The target is a bacterial HTH marR-type domain-containing protein.

Target sequence: MNDTIDINENEWRLLQAVESGEASSQRKLAGHLDISLGMVNLCLRRLIKKGYIKTHGLNKRKVKYLLTPKGFTEKMKKTYHYTQKTISELSRIKSNIQNEICAQYLAGQRDFVIAGSGELADLTEIAIKNLKYGDILYKRKEEGSADVLIVAGEKFPLLDIVSKS

Starting binder: SFLELLEFNKSRNISIKDTLEMWLELLLNGELSEYKDIYTPEELREIIAEIQELIDALDETIDKQEEVIDKFKKAKKKKQ

Structure prediction before any mutation:
């Protein structure tokens, strides 16, 4: 499969608008996508040149834009890459949590408390289980709205842990 | 919620795959005649191959998404 994405964000959004049939004019496209009329014109010209959109002129006042099979394939390829980003982000979040747990483990800590009922607390429990350290003890505490990891009495907000780069 | 976002992304991938399979069937059956003038037989073959590769990649991705979603569901169940 070709990894190269041939279209940018505005072009991708424009292909989606053309496919849905919501765009009857460049002005309506500009309003729908919240970009300038000049930008819409430029994007359409590029997409037509690339063979991703073809025009169907019925009369002087109406031009219909149609997505070609090649254009559809490029749109789907970029949509798939966005979906892959979501999976990669999940892996990154899990890794950040595991790195913090591993750092605490190397510092001698064995007892962890996962406080909170949110998704980050659930992720942290999965992350600890996946590390398979046989001497780690953890427990869940249902508490307010914030998800935190507690180790040696110190609170580490999980949102801060997963936000590390 | 995070689990709802994961389910939505999987559902979107399934929809993409279903649409690609429909396009692949129409291309193979020659039912997209309005596009035959645009492409040579070799170009059409290349487009079909690219669609099939993307369908295969989506199959793999959907399987991985199901596995991840199942792990989150198991983690949310309270265990003694």
């Amino acid at each position: 499969m070709n990894d190269t994405i041939d279209i940018n964000e505005n072009e991708w959004r424009l292909l989606q608008a053309v496919e849905s049939g919501e765009a009857s004019s460049q002005r309506k496209l500009a309003g729908h996508l919240d970009i300038s009329l000049g930008m819409v014109n430029l994007c359409l010209r590029r997409l037509i040149k690339k063979g991703y959109i073809k025009t169907h002129g019925l009369n002087k006042r109406k031009v219909k834009y149609l997505l070609t099979p090649k254009g559809f394939t490029e749109k789907m390829k970029k949509t798939y890459h966005y979906t892959q980003k979501t999976i990669s982000e999940l892996s990154r979040i899990k890794s950040n949590i595991q790195n913090e747990i591993c750092a605490q483990y190397l510092a001698g800590q064995r007892d962890f408390v996962i406080a909170g009922s949110g998704e980050l607390a659930d992720l942290t429990e999965i992350a600890i289980k996946n590390l398979k350290y046989g001497d780690i003890l953890y427990k869940r505490k249902e508490e307010g709205s914030a998800d935190v990891l507690i180790v040696a009495g110190e609170k580490f907000p999980l949102l801060d842990i997963v936000s590390k780069s | 919620s995070f689990l709802e976002l994961l389910e939505f992304n999987k559902s979107r991938n399934i929809s993409i795959k279903d649409t690609l399979e429909m396009w692949l069937e129409l291309l193979l059956n020659g039912e997209l005649s309005e596009y035959k003038d645009i492409y040579t037989p070799e170009e059409l073959r290349e487009i079909i191959a690219e669609i099939q590769e993307l369908i295969d990649a989506l199959d793999e991705t959907i399987d991985k998404q199901e596995e991840v979603i199942d792990k989150f569901k198991k983690a949310k169940k309270k265990k003694q």

All structures and binding changes here are computational predictions, not measurements.

Y35L/L58I is expected to be a weaker binder than the starting design, which remains the baseline. It removes an aromatic ring from binder helix 2 and puts a β-branched residue in helix 3. Neither design docks reliably, so contacts can't explain the drop.

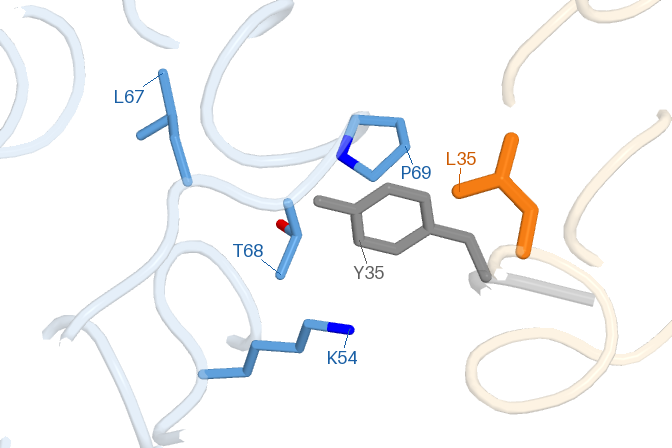
Y35L near target K54, L67, T68 and P69, with the old side chain gray, the new one orange and target residues blue. Here and below, any dashes link polar atoms that lie close in one sampled model; the text goes by what most predictions agree on, which may be fewer bonds.

E34Q/K71M should bind about as well as the baseline. Neutralizing an acid in helix 2 and a lysine in helix 3 still leaves the binder without a settled position, and neither mutation is kept.

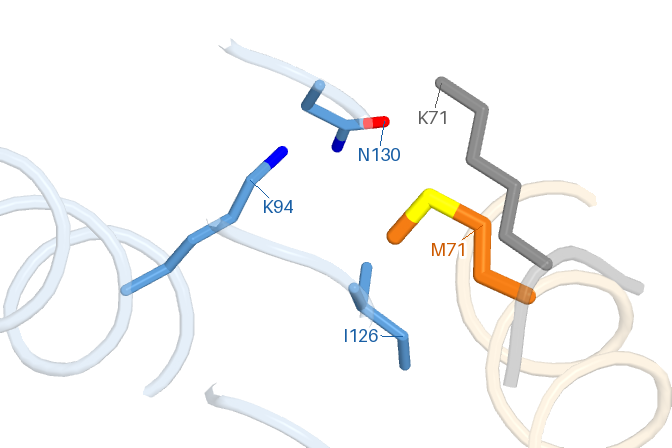
K71M with target K94, I126 and N130.

D18T/T19R is expected to be a far stronger binder and becomes the baseline. The complex now has a defined geometry: binder R19, in helix 1, forms a salt bridge with target E19 and lies against F72 and M76, despite the positive K75 nearby. Arginine plausibly suits this spot because its long stem can cover hydrophobic surface while its tip reaches the acid. Binder T18 makes no lasting contact, but losing the aspartate could matter too, so the credit goes to the pair.

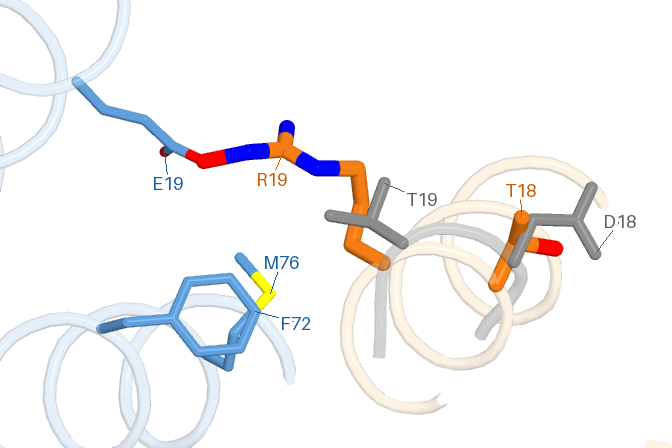
D18T and T19R with target E19, F72 and M76.

R12E/L20I/L58N gives a much weaker predicted binder that no longer docks convincingly. In the baseline, binder L20 sits against target F72 and M76, L58 meets target Y80, and R12 only grazes target T79 and T83. Reshaping one leucine and making the other polar could spoil both hydrophobic contacts, though the charge reversal may contribute.

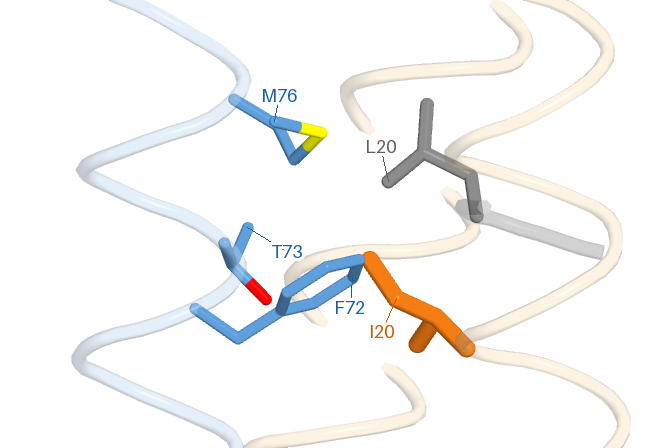
L20I with target F72, T73 and M76.

With T61S/A75I, the expectation is a stronger binder, and both helix 3 mutations carry forward. Binder T61 touched and hydrogen-bonded to target Y80, whereas S61 bonds to Q84. Binder A75 offered a backbone hydrogen bond to target K129, while I75 lies across D122, E125 and I126, probably using its extra bulk to cover their nonpolar parts. Helix 1 gains too, with binder F2, L5 and L6 reaching target L120, T86 and L90, respectively.

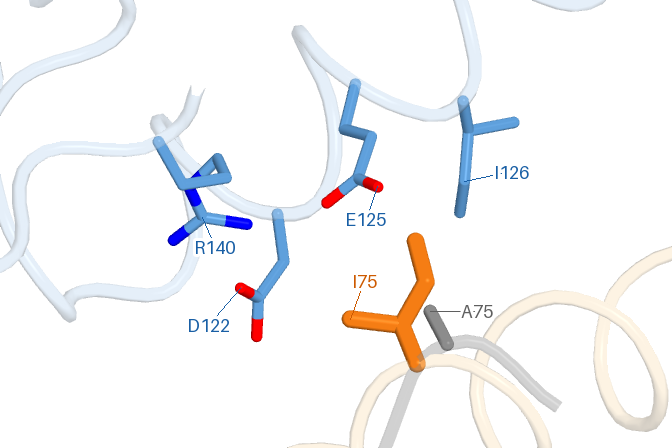
A75I with target D122, E125, I126 and R140.

R19Y/S61V/I75E is predicted to bind far more weakly, with no dependable placement. Tyrosine can't reproduce the salt bridge to target E19, valine lacks a hydroxyl for target Q84, and glutamate would bring negative charge beside target D122 and E125. Any of these could be responsible.

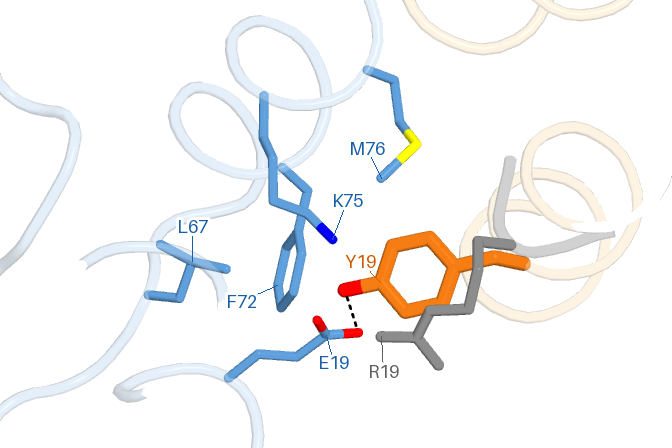
R19Y among target E19, L67, F72, K75 and M76.

For L20E/Y35F, expect a much weaker binder, again without a clear docking mode. Binder L20 covered target F72 and M76, a poor environment for a carboxylate. Binder Y35 rested against target K54, T68 and P69 and hydrogen-bonded to the L67 backbone. Phenylalanine keeps the ring but loses the hydroxyl. Burying a charge seems the larger cost, although this mutant doesn't separate the two.

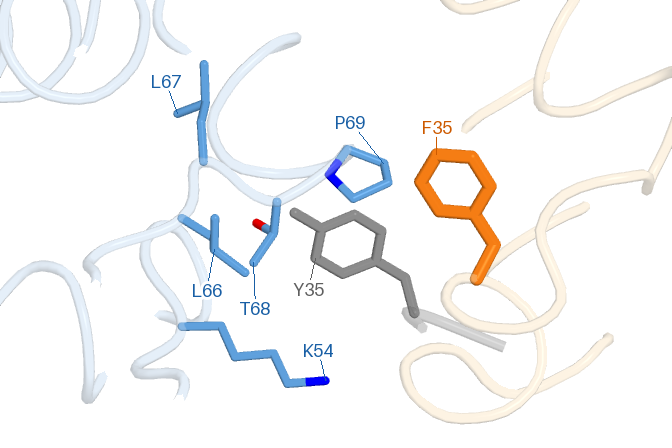
Y35F with target K54, L66, L67, T68 and P69.

F2R/W23L also comes out as a far weaker predicted binder. Binder F2 nestled among target L90, E119, L120 and L123, but arginine finds no stable partner. Binder W23 spanned target T68, P69 and F72, of which leucine reaches only F72. Contacts with target T83, T86 and I126 disappear as well, suggesting that removing both rings loosens the wider interface.

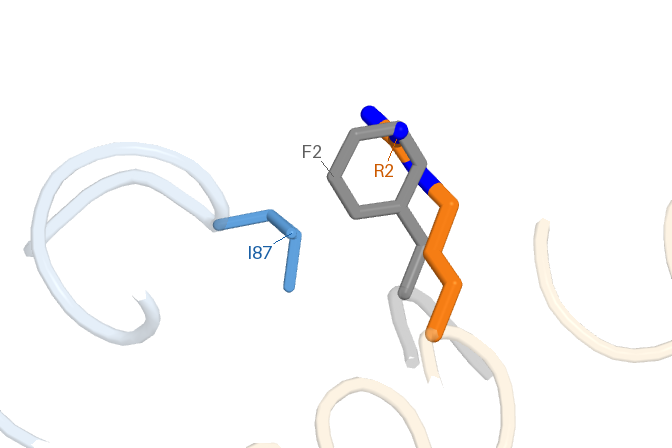
F2R with target I87.

F2S/K79I is expected to be a weaker binder. Serine gives up the phenylalanine's hydrophobic patch and merely brushes target I87. Replacing binder K79, in the terminal loop, removes a salt bridge to target D122 and a hydrogen bond to the S117 backbone. Helix 1 trades some contacts for others, apparently without making up the loss, and the baseline stands.

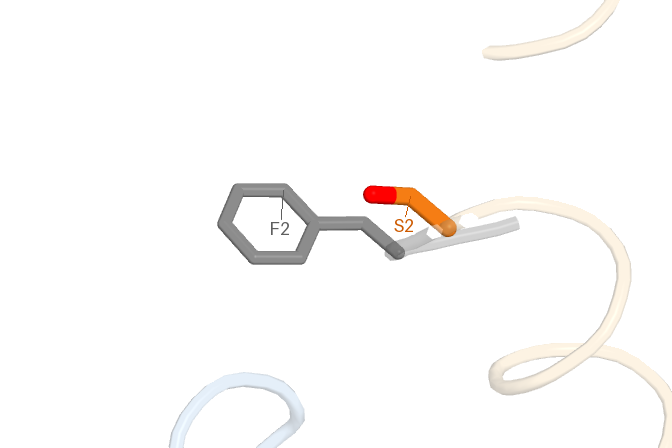
The binder's F2S mutation in close-up.

R12H/I38Y leaves predicted binding essentially unchanged and isn't kept. Histidine touches target T83 just as arginine did, and binder Y38 retains the contact with target K54 while adding T68. Binder S61 gains a hydrogen bond to target Y80, but N9 loses its packing against target T83 and T86, so the changes may cancel.

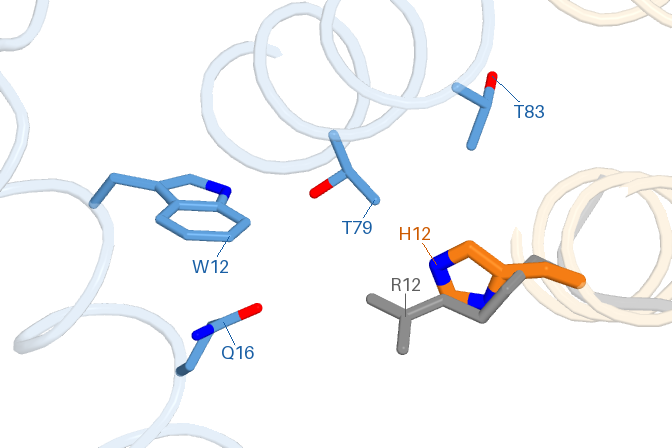
R12H with target W12, Q16, T79 and T83.

I51M/A57S/K76L is expected to be a stronger binder and takes over as the baseline. Binder position 51 shifts from target T73 to P69, while 57 stays against target Y80. Binder K76 had salt bridges to target E119 and D122, and L76 instead lies along D122, E125 and I126. Binder F2, N13 and I75 also pick up target I126, Y80 and K129, respectively. Exposed salt bridges often contribute little because water competes for the charges, so nonpolar coverage may be worth more here, though none of the three mutations is tested alone.

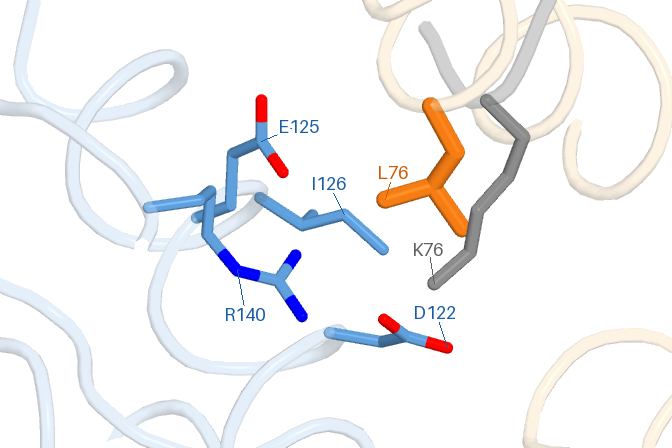
K76L with target D122, E125, I126 and R140.

A weaker binder is the prediction for W23L/K71Q. Binder W23 covers target L67, T68, P69 and F72 in the baseline, and leucine holds only the last two. Binder Q71 meets target I126, where lysine had just skimmed N130, while I47 loses target P69. Both mutants containing W23L fare worse, which suggests that this surface favors the broad indole ring, although each carries another mutation.

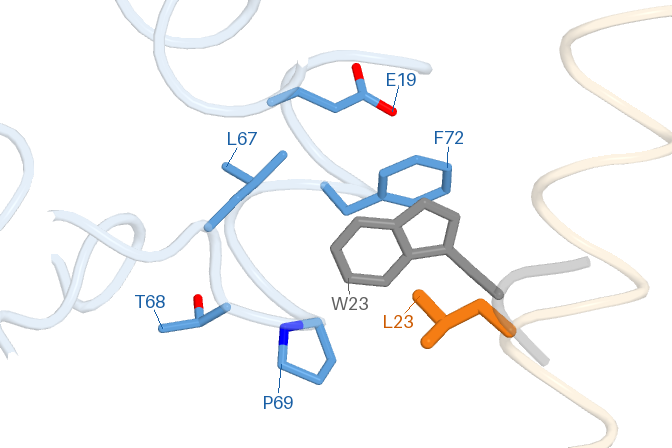
W23L with target E19, L67, T68, P69 and F72.

S1T/Y39F/L54P is modelled as a far weaker binder and can't be placed with confidence. Binder S1 hardly reached target E119, and Y39 contacted target P69 and the K70 backbone. Binder L54 was surrounded by target M1, M76, K77 and Y80. Proline is the likeliest culprit, since it removes that leucine and interrupts the backbone hydrogen bonding of helix 3.

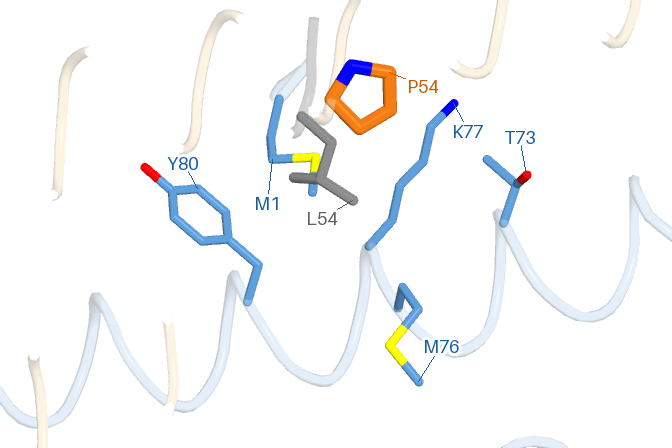
L54P with target M1, T73, M76, K77 and Y80.

R19P/S57A/L76M is expected to bind much more weakly, and its docking becomes uncertain. Alanine at binder 57 was tolerated earlier against target Y80, and methionine keeps 76 hydrophobic for the patch around target I126. Suspicion therefore falls on R19P, which sacrifices the salt bridge to target E19 and may distort helix 1.

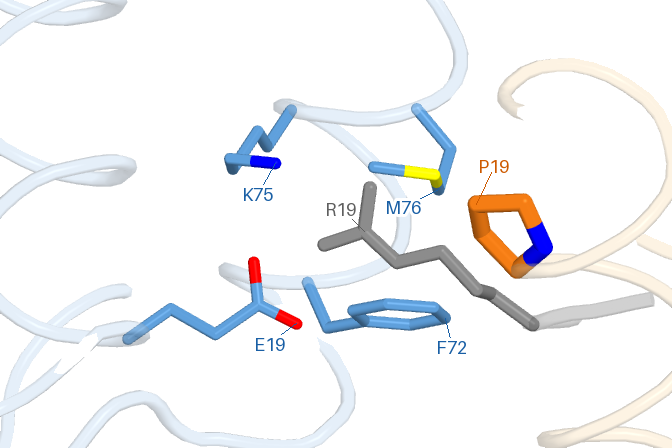
R19P with target E19, F72, K75 and M76.

Y39F/I47L is predicted to be neither stronger nor weaker, so the baseline stays. Binder F39, in a loop, loses the hydrogen bond to the target K70 backbone but rests against P69 and K70. Binder L47 keeps target P69 and adds K70 and T73, while M51 moves from target P69 to T73. The Y39 hydroxyl looks dispensable here, which supports blaming proline in S1T/Y39F/L54P.

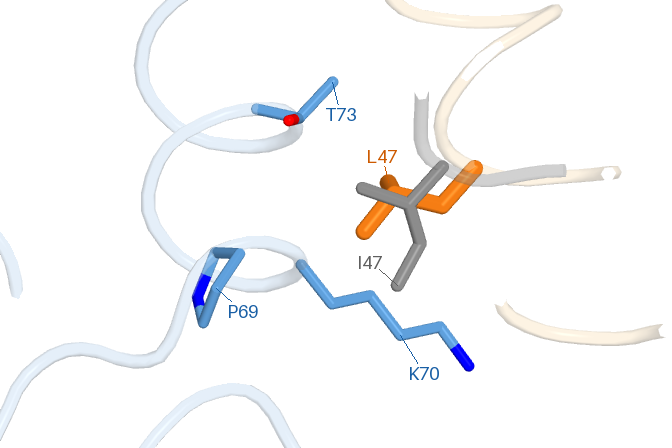
I47L with target P69, K70 and T73.

R19I/M51I yields what is expected to be a far weaker binder, lacking a well-defined complex. Binder M51 touched target P69, but earlier baselines docked with isoleucine there, so R19I is the more probable cause. A short, branched hydrophobe might still meet target F72 and M76, but it can't pair with E19.

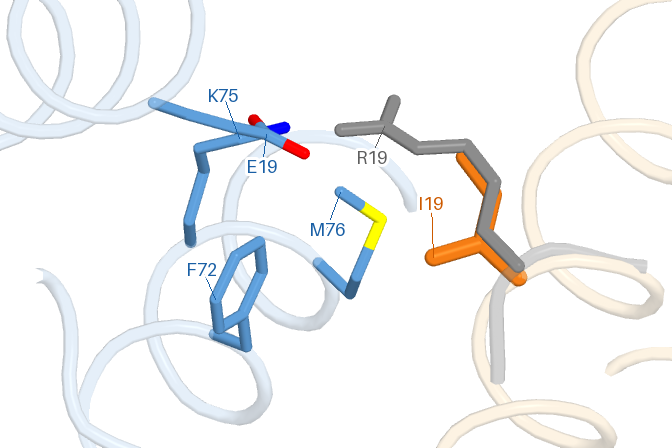
R19I with target E19, F72, K75 and M76.

F2L is expected to be a stronger binder and joins the baseline. As a lone mutation, it earns the credit. Leucine keeps the contacts with target L90, E119, D122 and L123, drops I126 and adds a backbone hydrogen bond to D122. A smaller hydrophobe may let the start of helix 1 settle better while still filling the patch that arginine and serine abandoned.

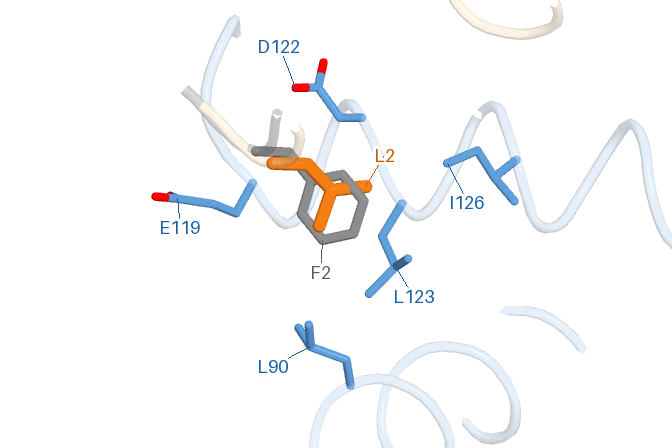
F2L with target L90, E119, D122, L123 and I126.

K10L/D37E makes no appreciable difference to expected binding and is left out. Neither binder position engages the target consistently before or after, which probably explains the indifference.

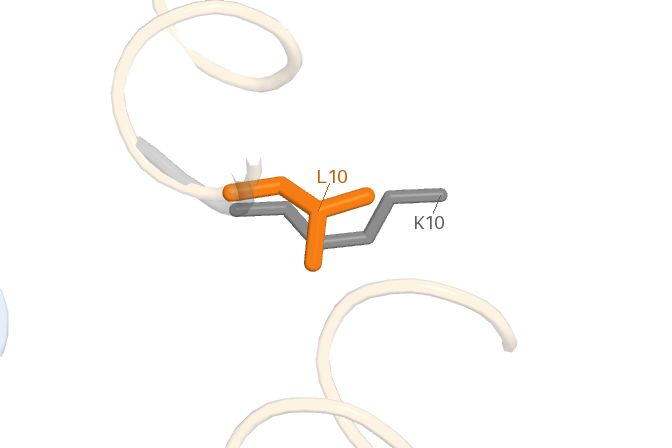
The binder's K10L mutation in close-up.

The best design overall carries F2L/D18T/T19R/I51M/A57S/T61S/A75I/K76L. It has a confidently modelled interface and is expected to be a far stronger binder than the start.

Final binder: SLLELLEFNKSRNISIKTRLEMWLELLLNGELSEYKDIYTPEELREIIAEMQELIDSLDESIDKQEEVIDKFKKILKKKQ

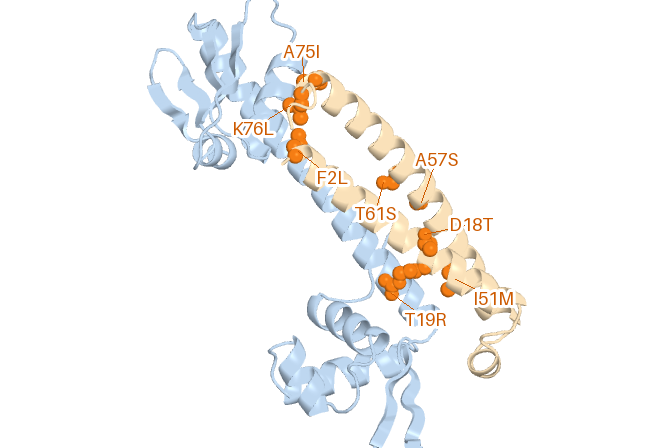
The final complex, with the target pale blue, the binder pale orange and side chains that differ from the start as orange spheres.

Against this target, the predictions favor arginine at binder 19, pairing with target E19 while covering F72 and M76. Around it they favor leucine at 20 on the same hydrophobic patch, and aromatic W23 and Y35 over target T68 and P69. Binder L54 and L58 supply nonpolar contact with target Y80, and the small hydroxyl side chain of S61 reaches target Q84. Aliphatic side chains appear to suit the remaining patch: leucine at binder 2 against target L90 and L123, and binder I75 and L76 against target I126.

The predictions argue against replacing binder R19, shrinking W23, putting charged or polar residues at 2, 20, 58 or 75, and introducing proline into the contacting helices. Apart from F2L, these preferences are inferred from combined mutations, so each is less certain on its own.